# Fitting a minibinder to a metal-dependent hydrolase

The site on this metal-dependent hydrolase, from the Terrabacteria group, posed a problem of mixed chemistry. Nonpolar patches lay among histidines and charges of both signs, so a binder had to cover greasy surface without stranding polar groups away from water.

Target sequence: MLTSEERRELMDQIRRLPEQLEALLAEAPAEALYAHPLPGEWSVAQNIHHLADAHMNSFIRLKLILTEDEPTLKPFDQERWAQTADAQAAPVADSLRLLQGLHARWVALLERLDETQWQRRGLHPEVGYLTPEDLLRSYAAHGQAHLDQIARLLAASGQAGQDGGALEE

Starting 65-residue binder: MRERIRRILEKYRGKPPEEYEELLREAEELLSEEQKRILHFMLSQFGGKPPYEYIRFAIEDVARW

Predicted complex (target, then binder):
């Protein structure tokens, strides 16, 4: 079980993610957001839309755990969600706006949980019982990992511009 | 137990992704069934192939509990 300070550190990590994404994207050319500079990997846009989808699911799960008696937490197929038309091509700004409001409300709720609420749980059919603390730990790490992956994709797009001169001589 | 986990994690630092199934198999031998279930949940939430640093974090996190 996490200490109150450890919970606060993870909440701060979740709170800052939308701002960190905006900072990364502020220096990116628009075409880099939809490119696939690393073969077989998602684009920046796909990563951002996935973050929105996954974190919406986490917030809903948290609400279900707090309002129902050991609810079943429906799994979702992340790969199929990433294949819907919006996940492929929607403007990145739509998911950034969604993440801003979502993360603000998510942290506001987490900050107000009492210890009885932290001990509540829901049943994930494939994983077993999950608590709000399990969701907090998992999705703070999930957000950071995708932030790092987006930074990698943007760096790869910049390197392609540097090497293009040799071939065009 | 933490030292054994650290030793396994260091063995795979810098290794290519195809070795991560073996990394997980070695680490999971040291984990309880509950720890393994949470680990698999964390990895499944990544939405693609998780990088080494995410796998390391997830293993270290569940090993503390």
């Amino acid at each position: 079980m996490l200490t109150s300070e450890e919970r606060r550190e993870l909440m701060d990590q979740i709170r800052r993610l939308p701002e960190q994404l905006e900072a990364l994207l502020a220096e990116a050319p628009a075409e880099a957001l939809y490119a696939h500079p690393l073969p077989g990997e998602w684009s920046v846009a796909q990563n951002i839309h996935h973050l929105a989808d996954a974190h919406m699911n986490s917030f809903i799960r948290l609400k279900l755990i707090l309002t129902e008696d050991e609810p079943t937490l429906k799994p979702f197929d992340q790969e199929r969600w990433a294949q819907t038309a919006d996940a492929q091509a929607a403007p990145v700004a739509d998911s950034l706006r969604l993440l801003q409001g979502l993360h603000a409300r998510w942290v506001a709720l987490l900050e107000r949980l009492d210890e009885t609420q932290w001990q509540r749980r829901g049943l994930h059919p494939e994983v077993g019982y999950l608590t709000p603390e399990d969701l907090l730990r998992s999705y703070a790490a999930h957000g950071q990992a995708h932030l790092d992956q987006i930074a990698r994709l943007l760096a790869a797009s910049g390197q392609a511009g540097q090497d293009g001169g040799a071939l065009e001589e | 137990m933490r030292e054994r986990i650290r030793r396994i994690l260091e063995k795979y630092r810098g290794k290519p992704p195809e070795e991560y199934e073996e990394l997980l198999r070695e680490a999971e031998e040291l984990l309880s069934e509950e720890q393994k279930r949470i680990l698999h949940f964390m990895l499944s939430q990544f939405g693609g192939k998780p990088p080494y640093e995410y796998i390391r974090f997830a293993i270290e996190d569940v090993a503390r509990w």

All structures and outcomes here came from computation, and none was measured in an experiment.

At the start, the binder's third helix set F41 against target H124, V127, L130, L135 and S138, while binder Q45 hydrogen-bonded to target Y139. Its fourth helix lay along target R137, A141 and A145. Each trial applied swaps to the best design so far, called the reference.

## Trial 1: Q45->E + F46->Y + Y54->L

In the modelled complex, the Q45->E + F46->Y + Y54->L variant bound more favorably than the starting design and became the reference. Binder E45 kept the hydrogen bond to target Y139 and added a salt bridge to target R61, which neutral glutamine could not form. Binder Y46 rested on target H142 and A145, while the smaller L54 retained only A145. Elsewhere, binder R37 paired with target D134, and binder D61 lost its salt bridge to target R137. The charge at position 45 plausibly helped, though no swap was tested alone.

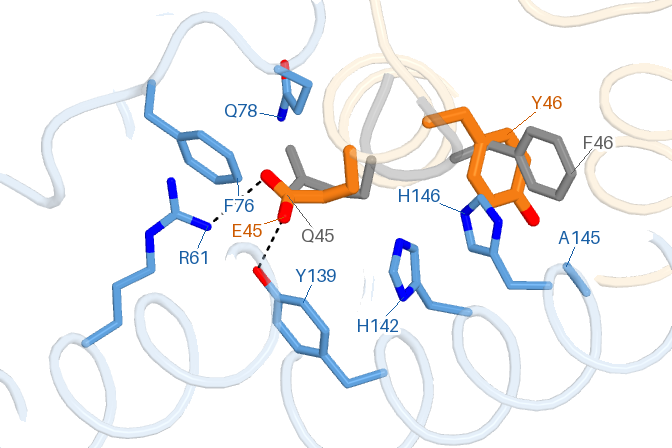
Q45->E and F46->Y near target R61, Y139 and H142, with old side chains gray, new ones orange and target residues blue. Only one of the repeated predictions is pictured each time, with dashes for its possible hydrogen bonds; the discussion ignores those that don't recur across predictions.

## Trial 2: L54->V

With L54->V included, the binder was predicted to track the reference closely, so leucine stayed. The shorter valine only grazed target A145, and binder Y46 lost contact with target H142, suggesting that neither contact contributed much.

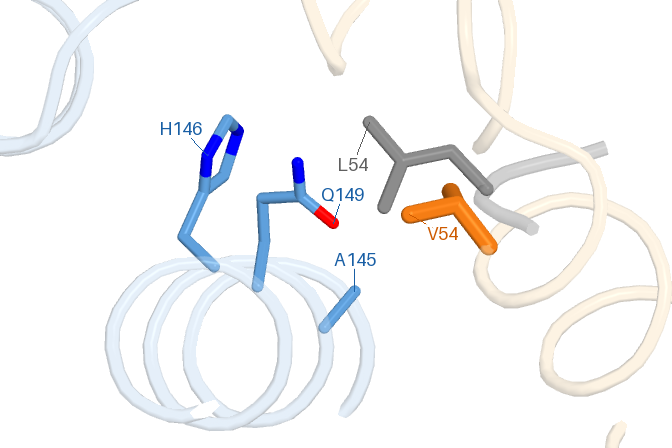
L54->V beside target A145, H146 and Q149.

## Trial 3: E45->R

Making E45->R was predicted to compromise binding severely. Glutamate had paired with target R61, and arginine left the binder without a reliable placement. A longer, positive side chain probably brought crowding and repulsion to that spot.

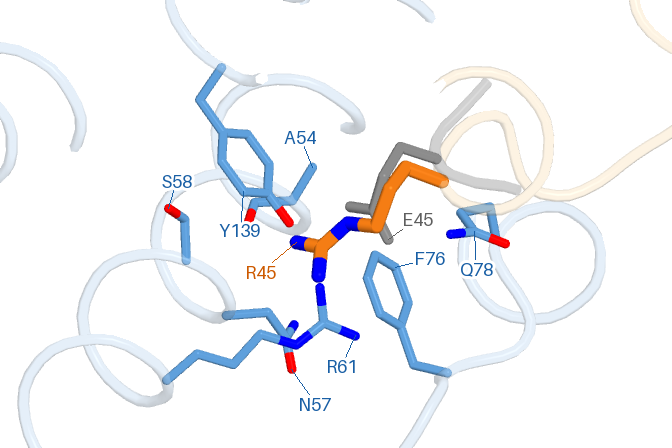
E45->R laid onto the earlier design's pose, near target R61, F76 and Y139.

## Trial 4: H40->L + Y46->S + D61->V

Carrying H40->L + Y46->S + D61->V, the binder was expected to attach about as firmly as the reference, which stayed. In a shifted pose, binder L40 leaned on target V127 and binder V61 on target A141 and H142, while S46 gave up the tyrosine's packing. Binder F41 traded target L135 and S138 for R61. Gains and losses may have cancelled.

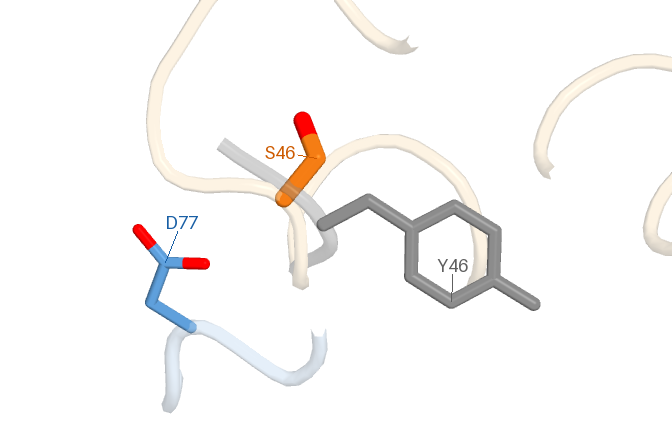
Y46->S near target D77, with the old binder laid onto the new pose.

## Trial 5: H40->I + F41->V

In simulation, the H40->I + F41->V variant bound far less favorably than the reference, and no dependable pose emerged. Binder H40 had only skimmed target V127, whereas F41 had spanned a broad patch including target V127, L130 and Y139. Losing the phenyl ring was therefore the likelier cause.

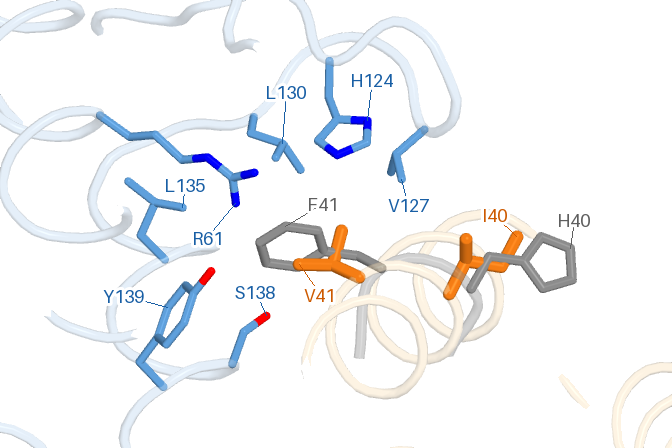
F41->V and H40->I among target H124, V127, L130 and Y139.

## Trial 6: R64->E

With R64->E in place, the binder was predicted to outbind the reference, and the swap was carried forward. Both side chains only brushed target R137, so direct contacts did not explain the gain. Charges act at a distance, however, and repulsion may have turned into attraction.

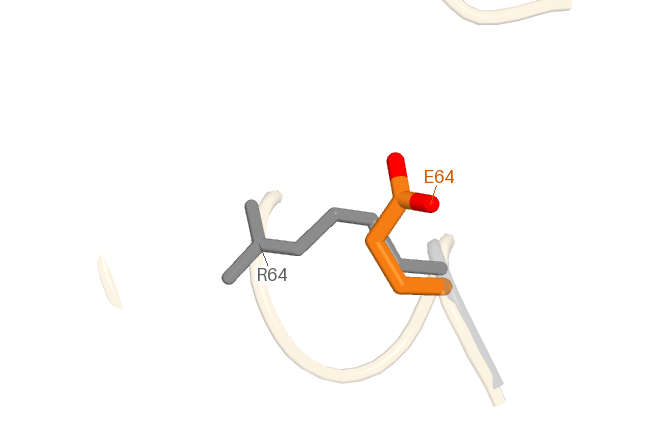
R64->E, with no target residue close enough to be drawn.

## Trial 7: E45->G + G47->A + K49->V

Introducing E45->G + G47->A + K49->V was computed to weaken binding greatly, leaving the pose uncertain. Binder loop residues G47 and K49 had hardly reached the target. Glycine at 45 removed the carboxylate that had engaged target R61, Q78 and Y139, probably the greater loss.

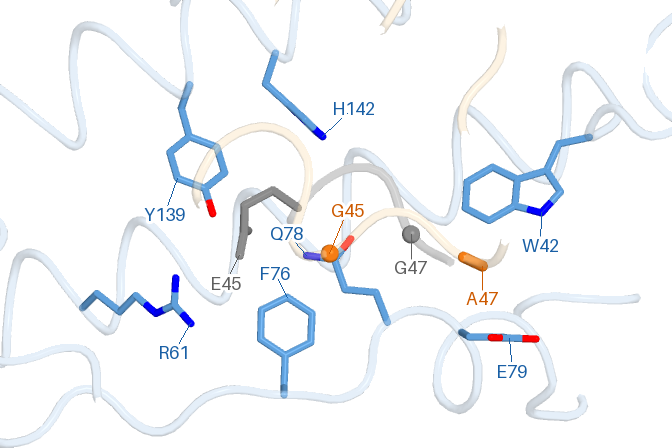
E45->G and G47->A near target R61, Q78 and Y139.

## Trial 8: R37->K + F41->R + E45->D

Bearing R37->K + F41->R + E45->D, the binder was expected to hold far less firmly, and could not be placed with confidence. Lysine replaced an arginine that had linked target D134 and the Y129 backbone. Position 41 brought a charge to a largely nonpolar patch, and the acid at 45 was shortened. Any of these could have hurt.

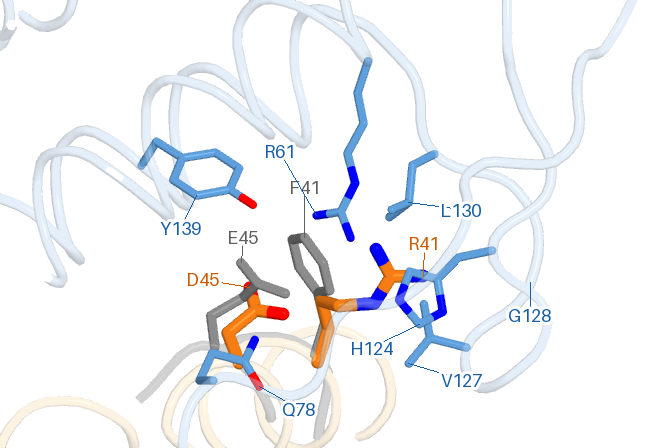
E45->D and F41->R laid onto the earlier design's pose, near target R61, V127 and L130.

## Trial 9: I38->M + H40->K

The modelled I38->M + H40->K variant bound more favorably than the reference and replaced it. Binder I38 had touched target D134, and the longer methionine reached target L130 too. Binder K40 lay across target V127 and hydrogen-bonded to the E126 backbone, where histidine had made little contact. Lysine's greasy stem and polar tip seemed to suit this edge, though either swap could have supplied the gain.

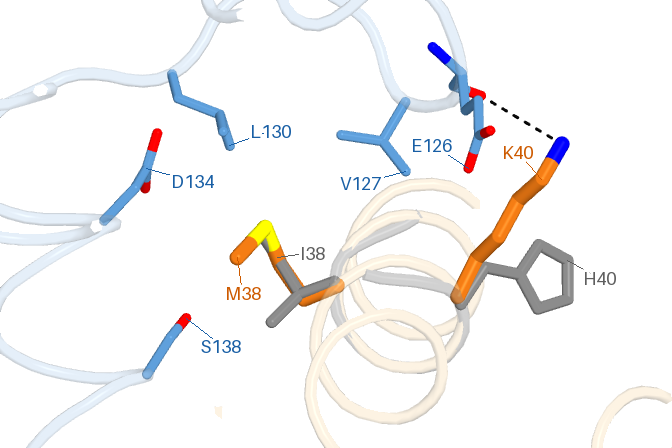
I38->M and H40->K beside target E126, V127, L130 and D134.

## Trial 10: K40->R + G47->N + F57->L

With K40->R + G47->N + F57->L, the binder was predicted to underperform the reference. Arginine lost lysine's bond to the target E126 backbone, and leucine kept target A145 but not A141 or Q144. Binder E45 also lost its bond to target Q78. A new contact between binder N47 and target W42 apparently did not compensate.

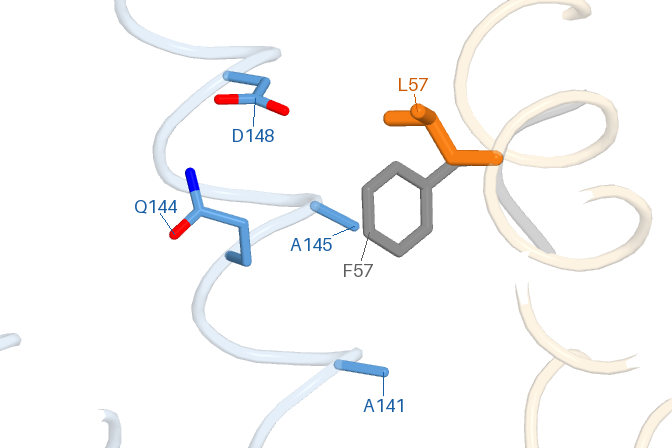
F57->L near target A141, Q144, A145 and D148.

## Trial 11: K40->I + E45->D + L54->F

Making K40->I + E45->D + L54->F was predicted to impair binding sharply. Isoleucine's side chain could not hydrogen-bond to target E126, while F54 met target A145 as leucine had. Binder D45 still paired with target R61, but the backbone bonds from this position to target H50 and H142 disappeared. The shorter acid may have pulled the backbone out of place to reach its partner, although it was not tested alone.

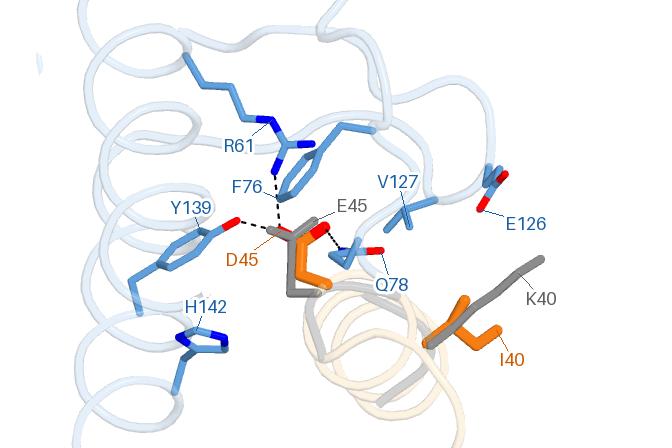
E45->D and K40->I near target R61, E126, V127 and Y139.

## Trial 12: M42->L + E53->L + F57->M

Carrying M42->L + E53->L + F57->M, the binder was expected to attach more firmly, and it became the reference. Binder L42 settled against target S138, A141 and H142, where methionine had scarcely touched. Position 53 moved from target R152 to D148, Q149 and E169, and position 57 exchanged target A141 for D148. Binder R13 and R56 gained salt bridges to target E169. Closer packing and removal of an acid near an acidic patch may both have contributed.

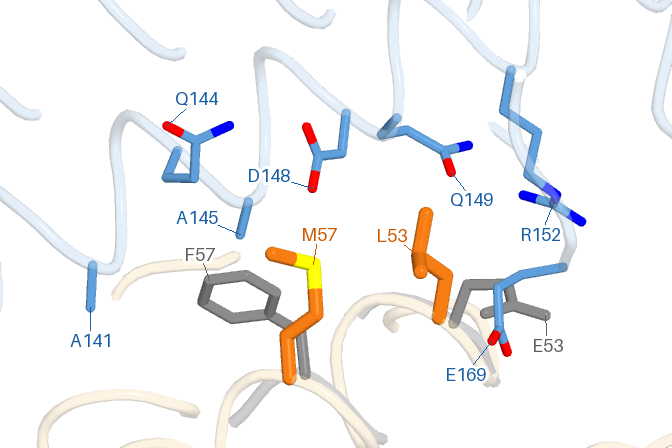
F57->M and E53->L beside target A145, D148, R152 and E169.

## Trial 13: R13->Y + R37->F + E45->Y

In simulation, the R13->Y + R37->F + E45->Y variant bound far less favorably than the reference, with no trustworthy pose. The original side chains had formed salt bridges with target E169, D134 and R61, respectively. Bulky neutral rings presumably could not stand in for those charges.

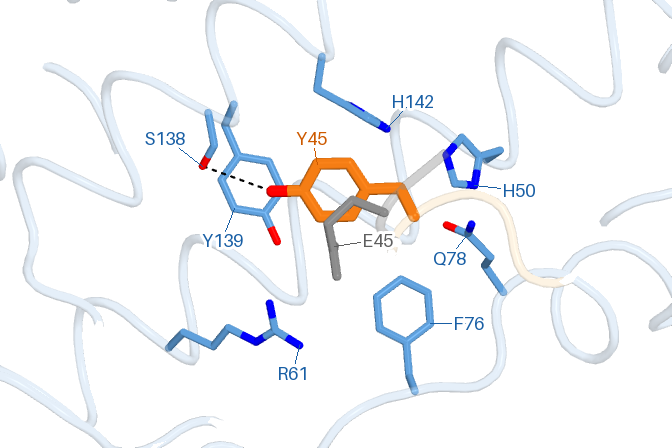
E45->Y among target H50, R61, Y139 and H142.

## Trial 14: D61->A

With D61->A included, the binder was predicted to match the reference closely, and aspartate stayed. Contact with target A141 faded, and binder R13 and R56 lost their salt bridges to target E169. Those bridges therefore seemed to be worth little.

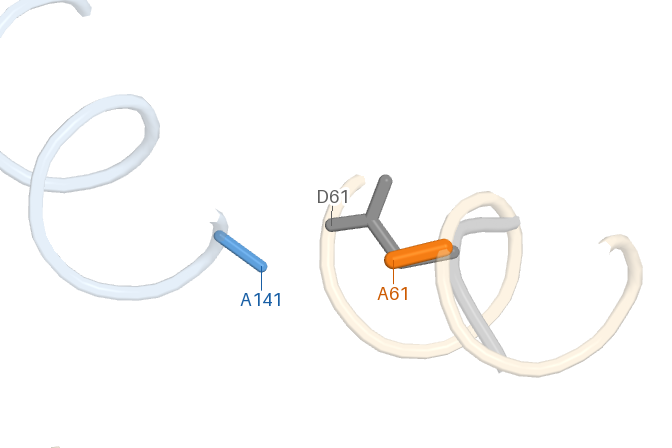
D61->A beside target A141.

## Trial 15: F41->L + G48->E + L53->R

Introducing F41->L + G48->E + L53->R was computed to damage binding heavily. Binder L41 kept target V127, L130 and S138 but lost H124, L135 and Y139. Binder R53 put a positive charge beside target R152, and binder E48 found no lasting partner. Reduced packing and repulsion were both plausible causes.

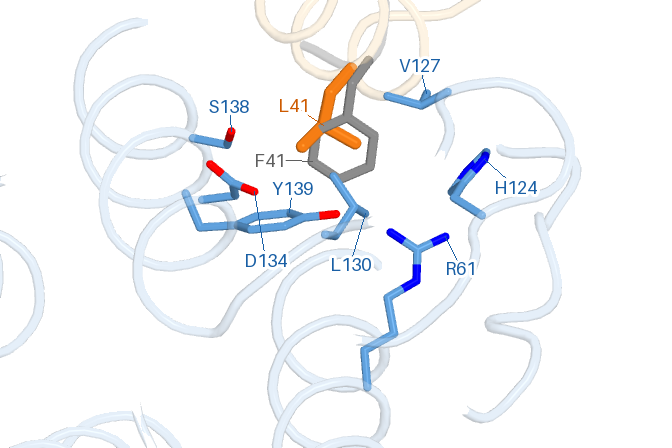
F41->L among target H124, V127, L130 and Y139.

## Trial 16: S44->M

Bearing S44->M, the binder was expected to hold with about equal firmness, so serine remained. Methionine preserved the backbone bond to target Q78 and added packing against target H124 and E126. Covering these polar residues may have cost as much in lost hydration as it gained.

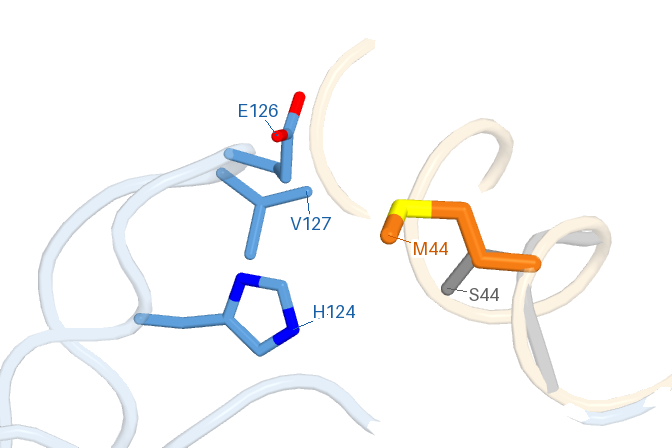
S44->M near target H124, E126 and V127.

## Trial 17: S44->M + P50->L

The modelled S44->M + P50->L variant bound about as favorably as the reference and was not kept. Methionine again reached target H124 and E126, while neither proline nor leucine at binder position 50 engaged the target steadily, consistent with the unchanged result.

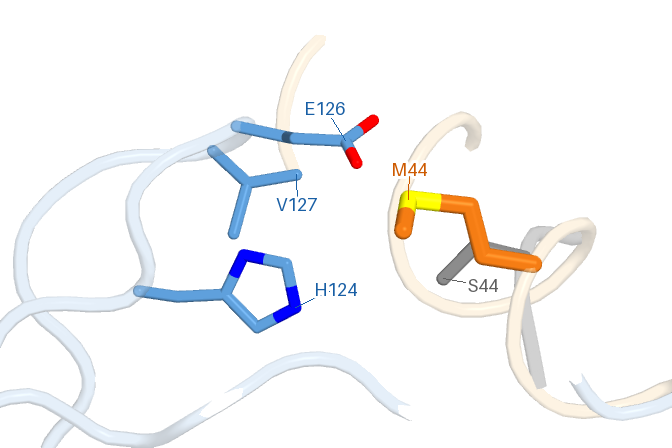
S44->M beside target H124, E126 and V127.

## Trial 18: L23->Q

With L23->Q, the binder was predicted to fall far short of the reference. Neither side chain, in the binder's second helix, made lasting target contact. The salt bridges to target E169 vanished, but that had been harmless with D61->A, so contacts did not explain the drop. Polar glutamine may instead have disturbed the binder's own hydrophobic packing.

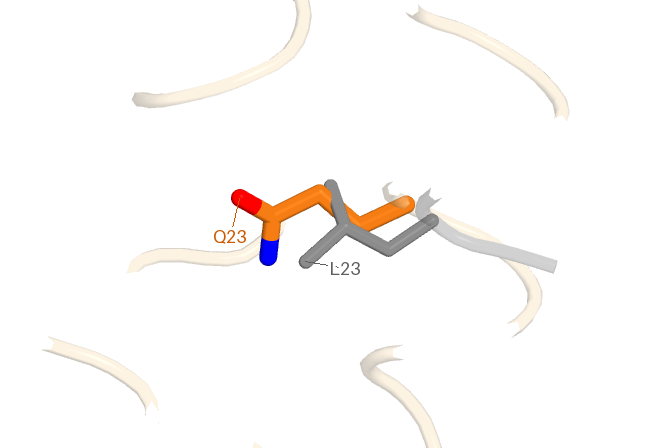
L23->Q, with no target residue near enough to be drawn.

## The final design

The best design came from trial 12 and was predicted to bind far better than the start, with a confidently modelled interface. It carried I38->M + H40->K + M42->L + Q45->E + F46->Y + E53->L + Y54->L + F57->M + R64->E.

Final sequence: MRERIRRILEKYRGKPPEEYEELLREAEELLSEEQKRMLKFLLSEYGGKPPYLLIRMAIEDVAEW

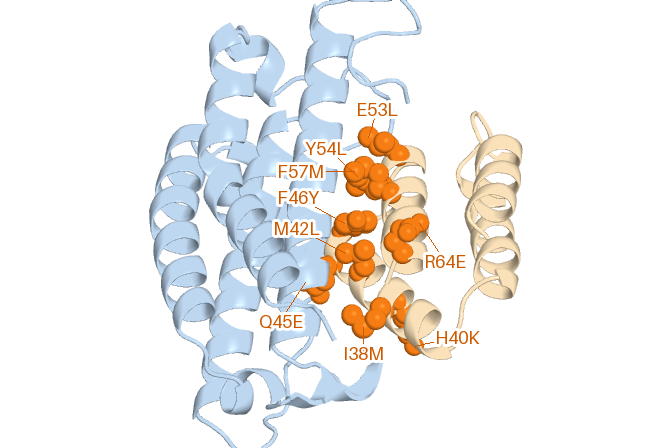
The whole final complex, with the target pale blue, the binder pale orange and side chains that differ from the start as orange spheres.

## What this target wanted

The predictions favored an interface centered on the binder's third helix, with glutamate at 45 facing target R61 and Y139, and phenylalanine at 41 covering the patch around target V127 and L130. Every variant that replaced either fared far worse, although only position 45 was tested alone.

Around these, the favored designs combined binder R37 near target D134, K40 at the target E126 backbone, and nonpolar side chains at binder positions 38, 42, 53 and 57, all judged in groups. An acid at binder position 64 helped on its own, while positions 44, 54 and 61 tolerated the single swaps tried.

The predictions argued against placing positive charge near target R61 or R152, shrinking binder F41 or E45, and making binder L23 polar, even though it lay outside the interface.